# Nanobody changes at a helix and strand of a Sporichthya Dabb family protein

An arginine near the end of a helix was the most distinctive residue of this site on the target, a Dabb family protein from Sporichthya. It lay between a helical face bearing two threonines and a short loop leading into a strand.

Target sequence: MSGFRHVVMFRWQPEATAEQREAAISALGRLKEEVADLGRLSVGLDAGLAEGNADVVVVGDFPNSEAYLAYQSDPRHTKVVTEYLRPIIAERVALQYEL

Starting nanobody: QVKLQESGGGLVQPGESLTLSCAVSVRSISGFDLGWYRQAPGKQREMVASIYAGGGTEYLDSVKGRFTVSRDNTKNTVKLQMNSLKPEDTAIYYCNAFSAGARIPRNYWGQGTQVTVSS

The predicted pose of the binder on its target:
Amino acid sequence: MSGFRHVVMFRWQPEATAEQREAAISALGRLKEEVADLGRLSVGLDAGLAEGNADVVVVGDFPNSEAYLAYQSDPRHTKVVTEYLRPIIAERVALQYEL
Amino acid sequence: QVKLQESGGGLVQPGESLTLSCAVSVRSISGFDLGWYRQAPGKQREMVASIYAGGGTEYLDSVKGRFTVSRDNTKNTVKLQMNSLKPEDTAIYYCNAFSAGARIPRNYWGQGTQVTVSS
């Protein structure tokens, strides 16, 4: 599979509760399974080894940029964004590149 | 600095309508994803309606058909038309703006406006 990779990192708002953070991570885990037709997602939590790190990373591997764009606009993805992430994230940093 | 100012909240009877408005203090909202969230006492903040920079919308299932979100890029406003209001719609309603088109997208919130639907 020729490859296209999306990487995004989030930092939680200070007000985000443990329950909210856990629900968001669980929602991302379900999303990983639900969008397997478009690409392969990996979700990672910061290991706590340094101050100043982001809190969560999502890495998505797709066949090409068109598949990434389809994922970006897919309701399964946008629902997770608006219902679980938007309420509790402070910042988001992302990039995409060809493999 | 981005400021969001909500208006239009109030006390209404069941079945009545309200229009919420949010002024966004930026040069242009065209690159922003916008939305309305609400929070009732003792509950978590929940998405009510979202409108993306490209014009697509999403709604909470319980408000579909009753609420309509719209944006005016020339006036830098986002509105929520709330029809057929029910007591369960009682909450503080917050305007949200996410600078999706910026180099480093950031999340912004208004102070909220109270909507109370009497029973």
């Amino acid at each position: 599979m020729s490859g296209f990779r999306h990487v995004v990192m989030f930092r939680w708002q200070p007000e985000a509760t443990a329950e909210q953070r856990e629900a968001a991570i669980s929602a991302l885990g379900r999303l990983k399974e639900e969008v397997a037709d478009l690409g392969r997602l990996s979700v990672g939590l910061d290991a706590g080894l340094a101050e100043g790190n982001a809190d969560v990373v999502v890495v998505g591997d797709f066949p090409n940029s068109e598949a990434y764009l389809a994922y970006q606009s897919d309701p399964r993805h946008t629902k997770v964004v608006t219902e679980y992430l938007r309420p509790i994230i402070a910042e988001r940093v992302a990039l995409q590149y060809e493999l | 600095q981005v400021k969001l100012q909500e208006s239009g909240g109030g006390l209404v009877q069941p079945g009545e309508s309200l229009t919420l408005s949010c002024a966004v203090s930026v040069r242009s909202i065209s690159g922003f994803d916008l939305g309305w969230y609400r929070q009732a006492p003792g509950k978590q903040r929940e998405m009510v309606a979202s409108i993306y920079a490209g014009g697509g919308t999403e709604y909470l299932d319980s408000v579909k058909g009753r609420f309509t979100v719209s944006r005016d890029n020339t006036k830098n406003t986002v509105k929520l038309q709330m029809n057929s209001l029910k007591p369960e719609d009682t909450a503080i309603y917050y305007c949200n703006a996410f600078s999706a088109g910026a180099r480093i997208p950031r999340n912004y919130w208004g102070q909220g406006t109270q909507v109370t639907v009497s029973s």

All structures and binding changes described here were predicted by computation, not observed in experiments. Numbering runs sequentially along each chain, without an antibody scheme.

In the starting design, the first lead, binder Tyr37, Asn96 and Phe98 lay against that arginine, target Arg86. Binder Met47, Tyr52 and Glu58 met the helix around target Thr82, while Arg106 and Asn107 in CDR3 reached the loop and strand. Every change below was made in the binder.

## N96S and I104G

With N96S and I104G in CDR3, the design ranked far below the starting nanobody. Binder Asn96 had rested against target Arg86, while Ile104 had no stable partner. The variant could not be placed reliably, so lost packing and added loop flexibility were only possible causes.

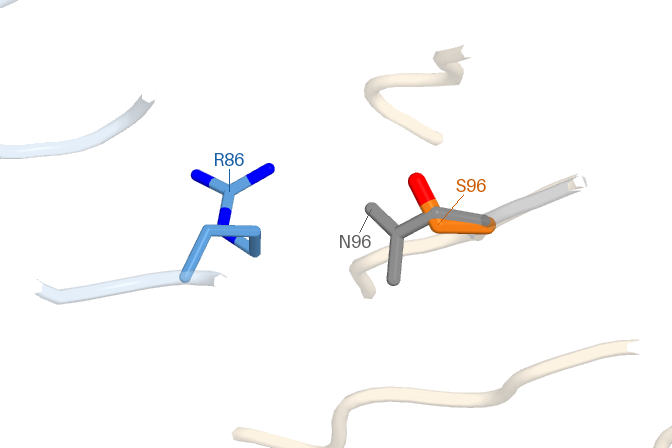
N96S is overlaid on the earlier pose beside target Arg86, with the old side chain gray, the new one orange and target residues blue. Each close-up shows one of several predicted models, with close polar atoms joined by dashes; the text counts only contacts that most of the models share.

## E58I, N96G and N107G

Combining E58I, N96G and N107G was predicted to be very damaging. Binder Glu58 in CDR2 had hydrogen-bonded to target Thr78 and Thr82, Asn96 had met Arg86, and Asn107 had bonded to the backbone of Arg86 and Ile89. No dependable pose emerged, perhaps because isoleucine and glycine lack polar side chains to make such bonds.

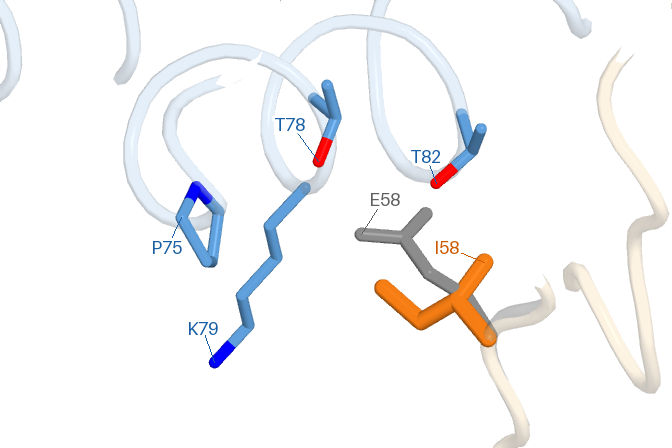
E58I is superimposed on the earlier pose near target Pro75, Thr78, Lys79 and Thr82.

## G56S

The single CDR2 change G56S underperformed the current lead in silico. Binder Gly56 had made no lasting contact, and the variant's placement was uncertain, so contacts offered no explanation. The loop may have needed a backbone shape that glycine adopts more easily.

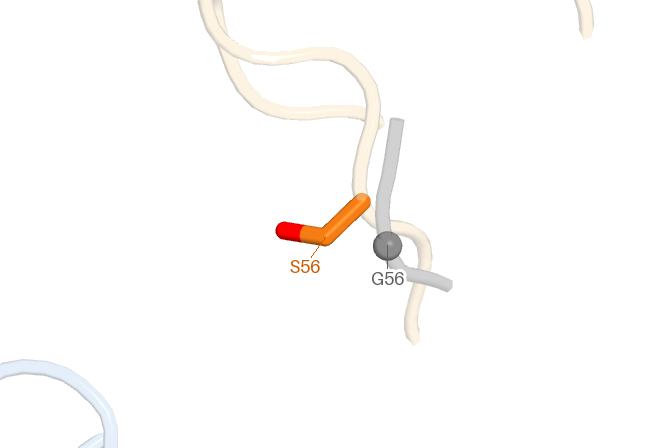
G56S is shown with no target residue near enough to draw.

## E58A and I104V

The design carrying E58A and I104V ranked much lower than the current lead. Alanine removed the binder carboxylate that had bonded to target Thr78 and Thr82, while valine shortened a residue with no consistent contact. The first seemed the likelier cause, but neither was isolated and the pose was unresolved.

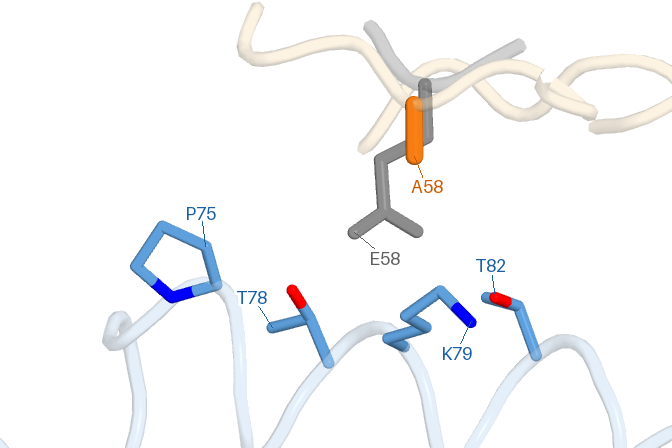
E58A appears with target Pro75, Thr78, Lys79 and Thr82.

## N96R, F98Y and P105A

Together, N96R, F98Y and P105A underperformed by a wide margin in silico. Binder Asn96 and Phe98 had both lain against target Arg86, Phe98 also met Arg92, and Pro105 only grazed Glu91 and Arg92. An extra arginine beside Arg86 could have caused repulsion, though no trustworthy pose was available to check this.

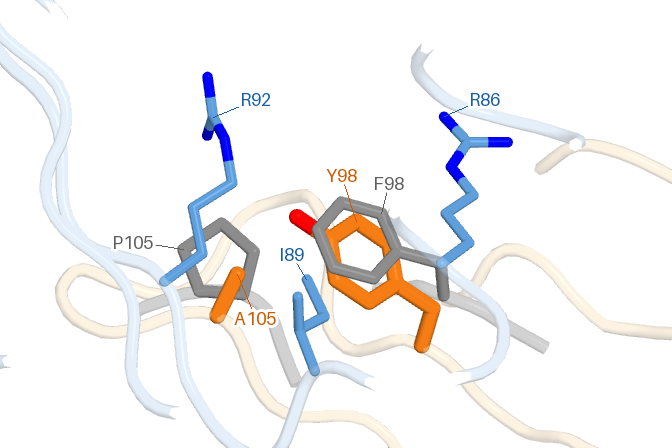
P105A and F98Y are drawn with target Arg86, Ile89 and Arg92.

## P105V and N107I

The CDR3 pair P105V and N107I was predicted to be severely damaging. Binder Pro105 had contributed little contact, but the amide of Asn107 had bonded to the target backbone at Arg86 and Ile89. Isoleucine cannot do that, which may be why the model found no convincing placement.

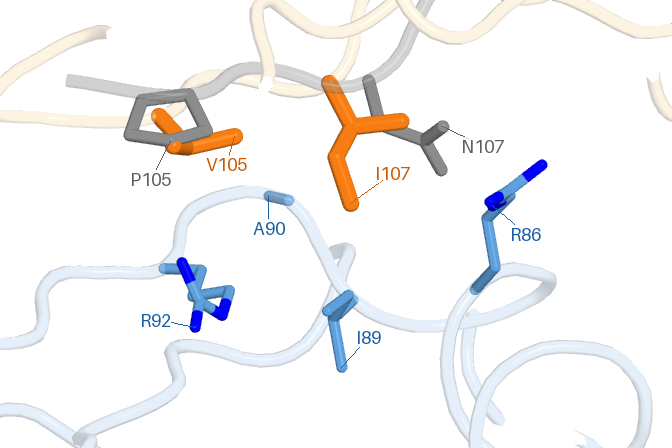
N107I and P105V are shown beside target Arg86, Ile89, Ala90 and Arg92.

## Y52N, F98Y and R106K

With Y52N, F98Y and R106K, the design ranked below the current lead. Asparagine replaced the binder ring covering target Thr78 and Thr82, tyrosine added a hydroxyl near Arg86 and Arg92, and lysine altered the salt-bridge partner of Glu91. The pose was uncertain, and the three effects could not be separated.

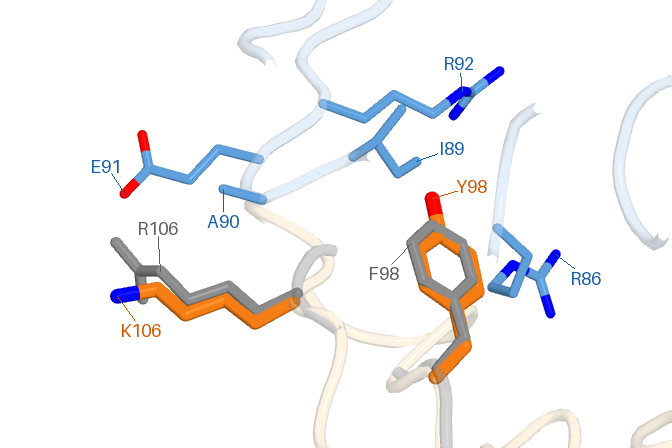
F98Y and R106K appear with target Arg86, Ile89, Ala90, Glu91 and Arg92.

## G54S, G101L and P105A

The combination of G54S, G101L and P105A greatly outperformed the starting nanobody in silico and became the current lead. Binder positions 54 and 101 had no steady contact before or after. Where Pro105 had only brushed the strand, Ala105 lay against target Arg92 and formed a backbone-to-backbone hydrogen bond with it. Binder Ala100 also gained a backbone bond to Arg92, Phe98 reached Ile89, and Ile104 settled against Glu91.

Proline lacks a backbone NH, so its removal plausibly let CDR3 pair with the strand. However, P105A had also been in the unsuccessful design with N96R and F98Y, and it was never tested alone.

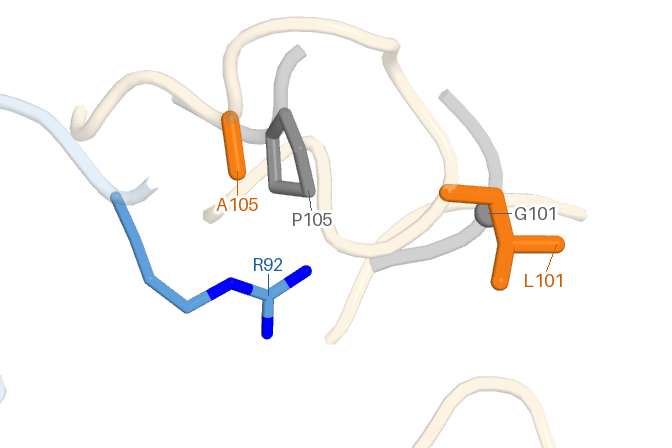
P105A and G101L are shown with target Arg92.

## S50G and Y52V

In CDR2, S50G with Y52V ranked far lower than the current lead. Binder Gly50 gave up the serine's faint contact with target Thr82, and Val52 merely grazed Thr78, whereas the tyrosine had covered Thr82. Binder Glu58 also lost its bonds to both threonines, suggesting that the smaller residues left this side of the interface unsupported.

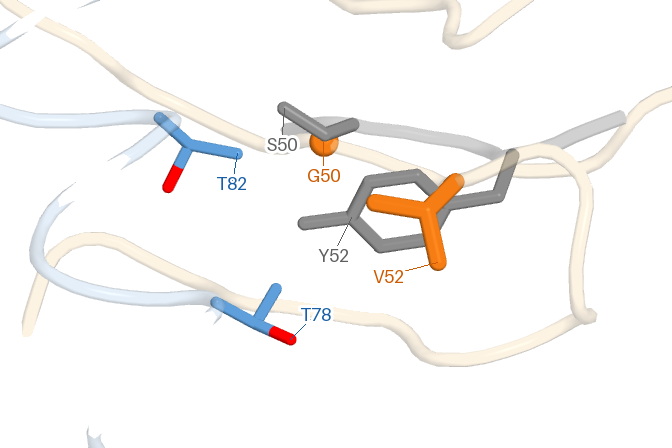
Y52V and S50G are drawn beside target Thr78 and Thr82.

## S50H, N96D and I104N

The changes S50H, N96D and I104N were together predicted to be highly damaging, and left no reliable pose. Histidine added bulk near target Thr82, and asparagine replaced the binder's nonpolar contact with Glu91 and Val93. Aspartate at binder position 96 might have complemented Arg86, but any benefit was hidden in this combination.

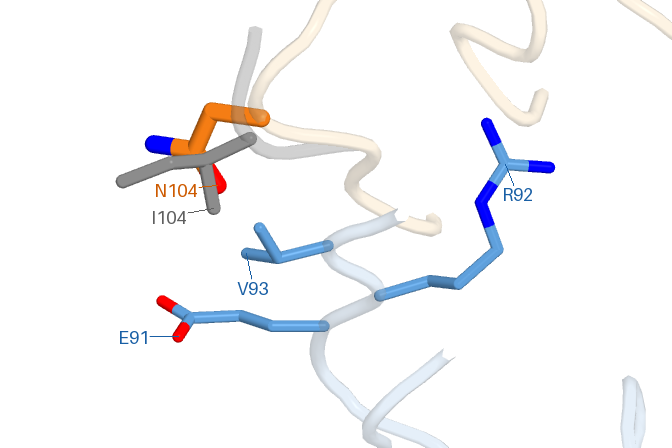
I104N is overlaid on the earlier pose by target Glu91, Arg92 and Val93.

## R106N

On its own, R106N underperformed the current lead in silico. Binder Arg106 had formed a salt bridge with target Glu91, whereas the shorter, neutral asparagine only skimmed Ala90 and Glu91. The bond from binder Glu58 to Thr82 also disappeared. Charge and reach both appeared to matter at position 106.

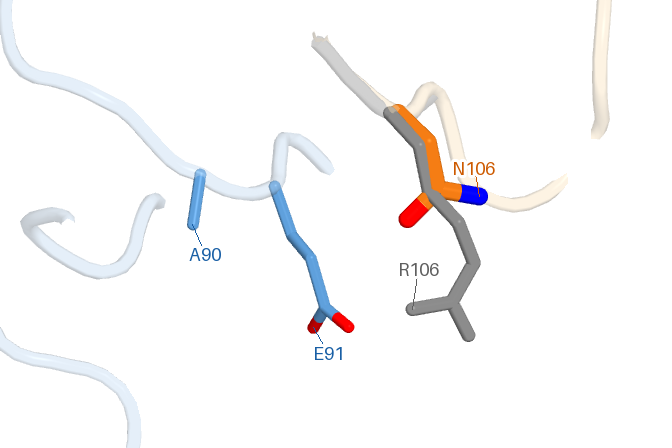
R106N is shown next to target Ala90 and Glu91.

## F98D and A105E

Introducing F98D and A105E produced a design that ranked far beneath the current lead. Binder Phe98 had spanned target Arg86, Ile89 and Arg92, and Ala105 had fitted against Arg92. No credible pose remained. Acids might seem suited to two arginines, but they apparently could not replace the ring and the compact methyl group.

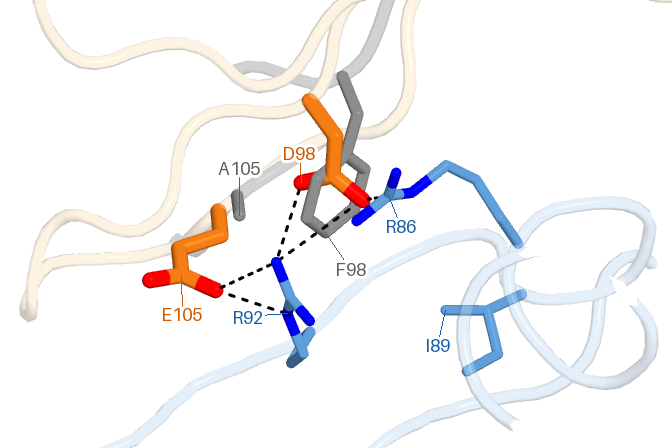
F98D and A105E appear with target Arg86, Ile89 and Arg92.

## D33N, I104T and R106G

The set D33N, I104T and R106G underperformed heavily in silico. In the current lead, binder Asp33 in CDR1 formed a salt bridge with target Arg86, Arg106 formed another with Glu91, and Ile104 lay on Glu91 and Val93. Removing both charges while making position 104 more polar probably explained the lack of a settled pose.

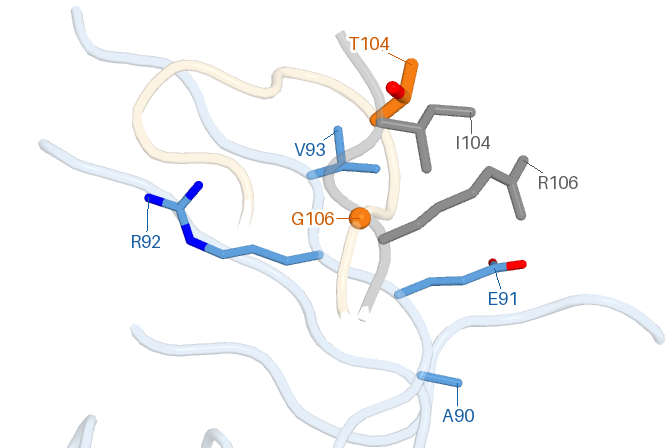
I104T and R106G are drawn with target Ala90, Glu91, Arg92 and Val93.

## I104Q

By itself, I104Q was predicted to be strongly damaging. Binder Ile104 had nestled against target Glu91 and Val93, but glutamine made only glancing contact with Glu91 and Arg92. Binder Ala100 lost its backbone bond to Arg92, and Glu58 lost its packing on Thr78 and its bond to Thr82. A branched, nonpolar residue here seemed to help seat the whole nanobody.

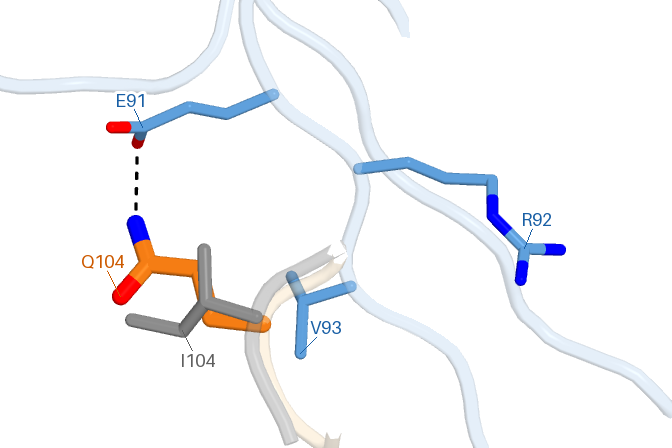
I104Q is shown beside target Glu91, Arg92 and Val93.

## E58N and A105Q

The design with E58N and A105Q ranked lower than the current lead. Binder Asn58 kept the bond to target Thr82 but lost the glutamate's contacts with Thr78 and Lys79. Gln105 preserved the backbone pairing with Arg92 and added another hydrogen bond to it. That gain apparently did not offset wider losses, as binder Tyr52 left Thr82, Asn96 left Arg86, and Ala100 no longer bonded to Arg92.

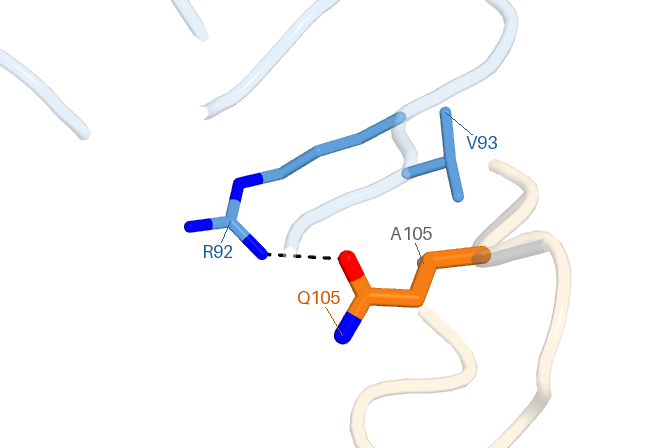
A105Q appears with target Arg92 and Val93.

## A53V and I104V

Pairing A53V with I104V was predicted to be advantageous, and this design became the current lead. Binder position 53 in CDR2 had no steady contact either way, Val104 kept the isoleucine's packing on target Glu91 and Val93, and Glu58 lost its bond to Thr82. These contacts did not explain the gain. Valine could evidently serve at position 104 in this background, hinting that E58A had been the problem in the earlier pairing.

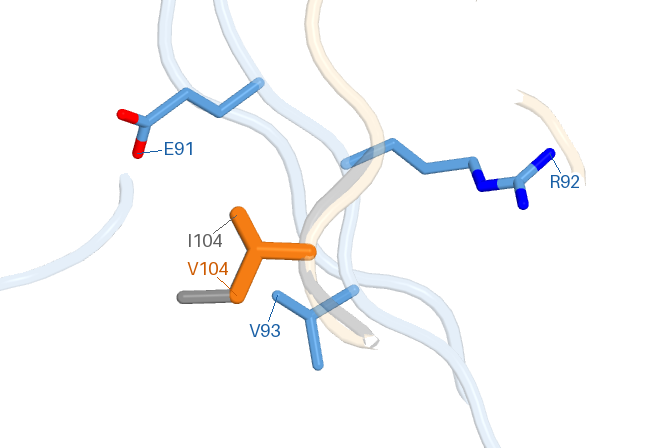
I104V is drawn beside target Glu91, Arg92 and Val93.

## Y52F

The CDR2 change Y52F outperformed the current lead in silico and was carried forward. Binder Phe52 rested on target Thr82 as the tyrosine had, and Glu58 regained its hydrogen bond to that threonine. The ring appeared to be the useful part, and removing the hydroxyl may have helped Glu58 settle nearby.

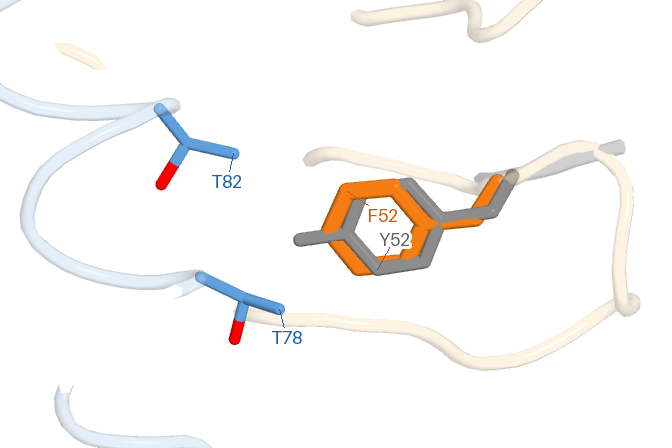
Y52F is shown with target Thr78 and Thr82.

## F98S, R103T and R106W

With F98S, R103T and R106W in CDR3, the design ranked much lower than the current lead. Binder Ser98 hydrogen-bonded to target Arg86 but lost the ring's reach to Ile89 and Arg92, while position 103 remained peripheral. Trp106 lay against Arg86 and Arg92 at the cost of the Glu91 salt bridge.

Binder Gln44 picked up target Gln20, but Tyr37 and Asn96 slipped off Arg86, and Val104 left Val93. A ring at position 106 apparently could not make up for the missing ring at 98 and the lost charge pair.

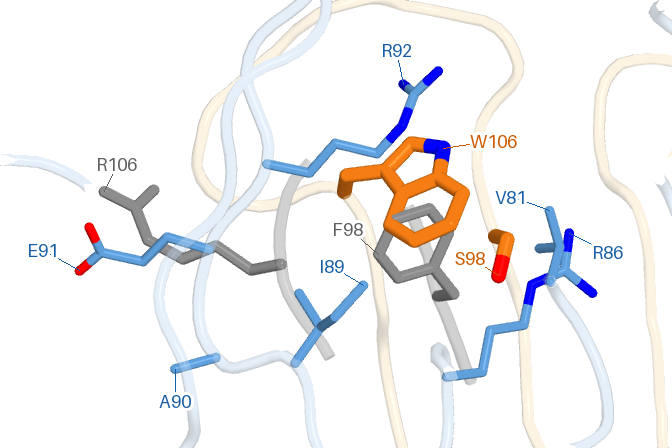
F98S and R106W appear with target Val81, Arg86, Ile89, Ala90, Glu91 and Arg92.

## The resulting nanobody

The best design overall carried Y52F, A53V, G54S, G101L, I104V and P105A. It ranked far above the start, and its interface was predicted with confidence.

Final nanobody: QVKLQESGGGLVQPGESLTLSCAVSVRSISGFDLGWYRQAPGKQREMVASIFVSGGTEYLDSVKGRFTVSRDNTKNTVKLQMNSLKPEDTAIYYCNAFSALARVARNYWGQGTQVTVSS

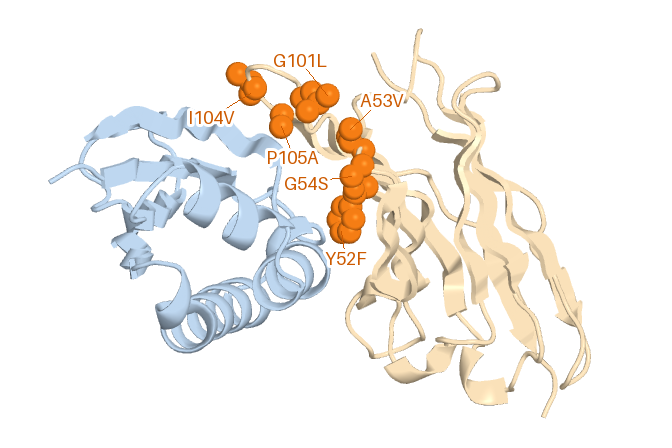
The whole final complex shows the target in pale blue, the binder in pale orange and side chains that differ from the start as orange spheres.

## What the predictions favored

Around target Arg86, the predictions favored an acid at binder position 33, framework Tyr37, the small polar Asn96, and Phe98 extending to Ile89 and Arg92. Binder Asn107 supplied hydrogen bonds to the neighboring target backbone, and Trp109 covered Pro87. Every design that replaced residue 33, 96, 98 or 107 ranked lower, although always alongside other changes.

Along the target strand, they favored backbone bonds from binder Ala100 and Ala105 to Arg92, valine or isoleucine at 104 against Glu91 and Val93, and Arg106 opposite Glu91. On the helix, they favored phenylalanine over tyrosine at binder position 52, with Met47 also against Thr82 and Glu58 reaching Thr78 and Thr82.

The clearest things to avoid, each tested alone, were polar glutamine at 104, neutral asparagine at 106 and serine in place of Gly56. Combined changes also argued against keeping proline at 105, or trading the rings at 52 and 98 for small or charged side chains.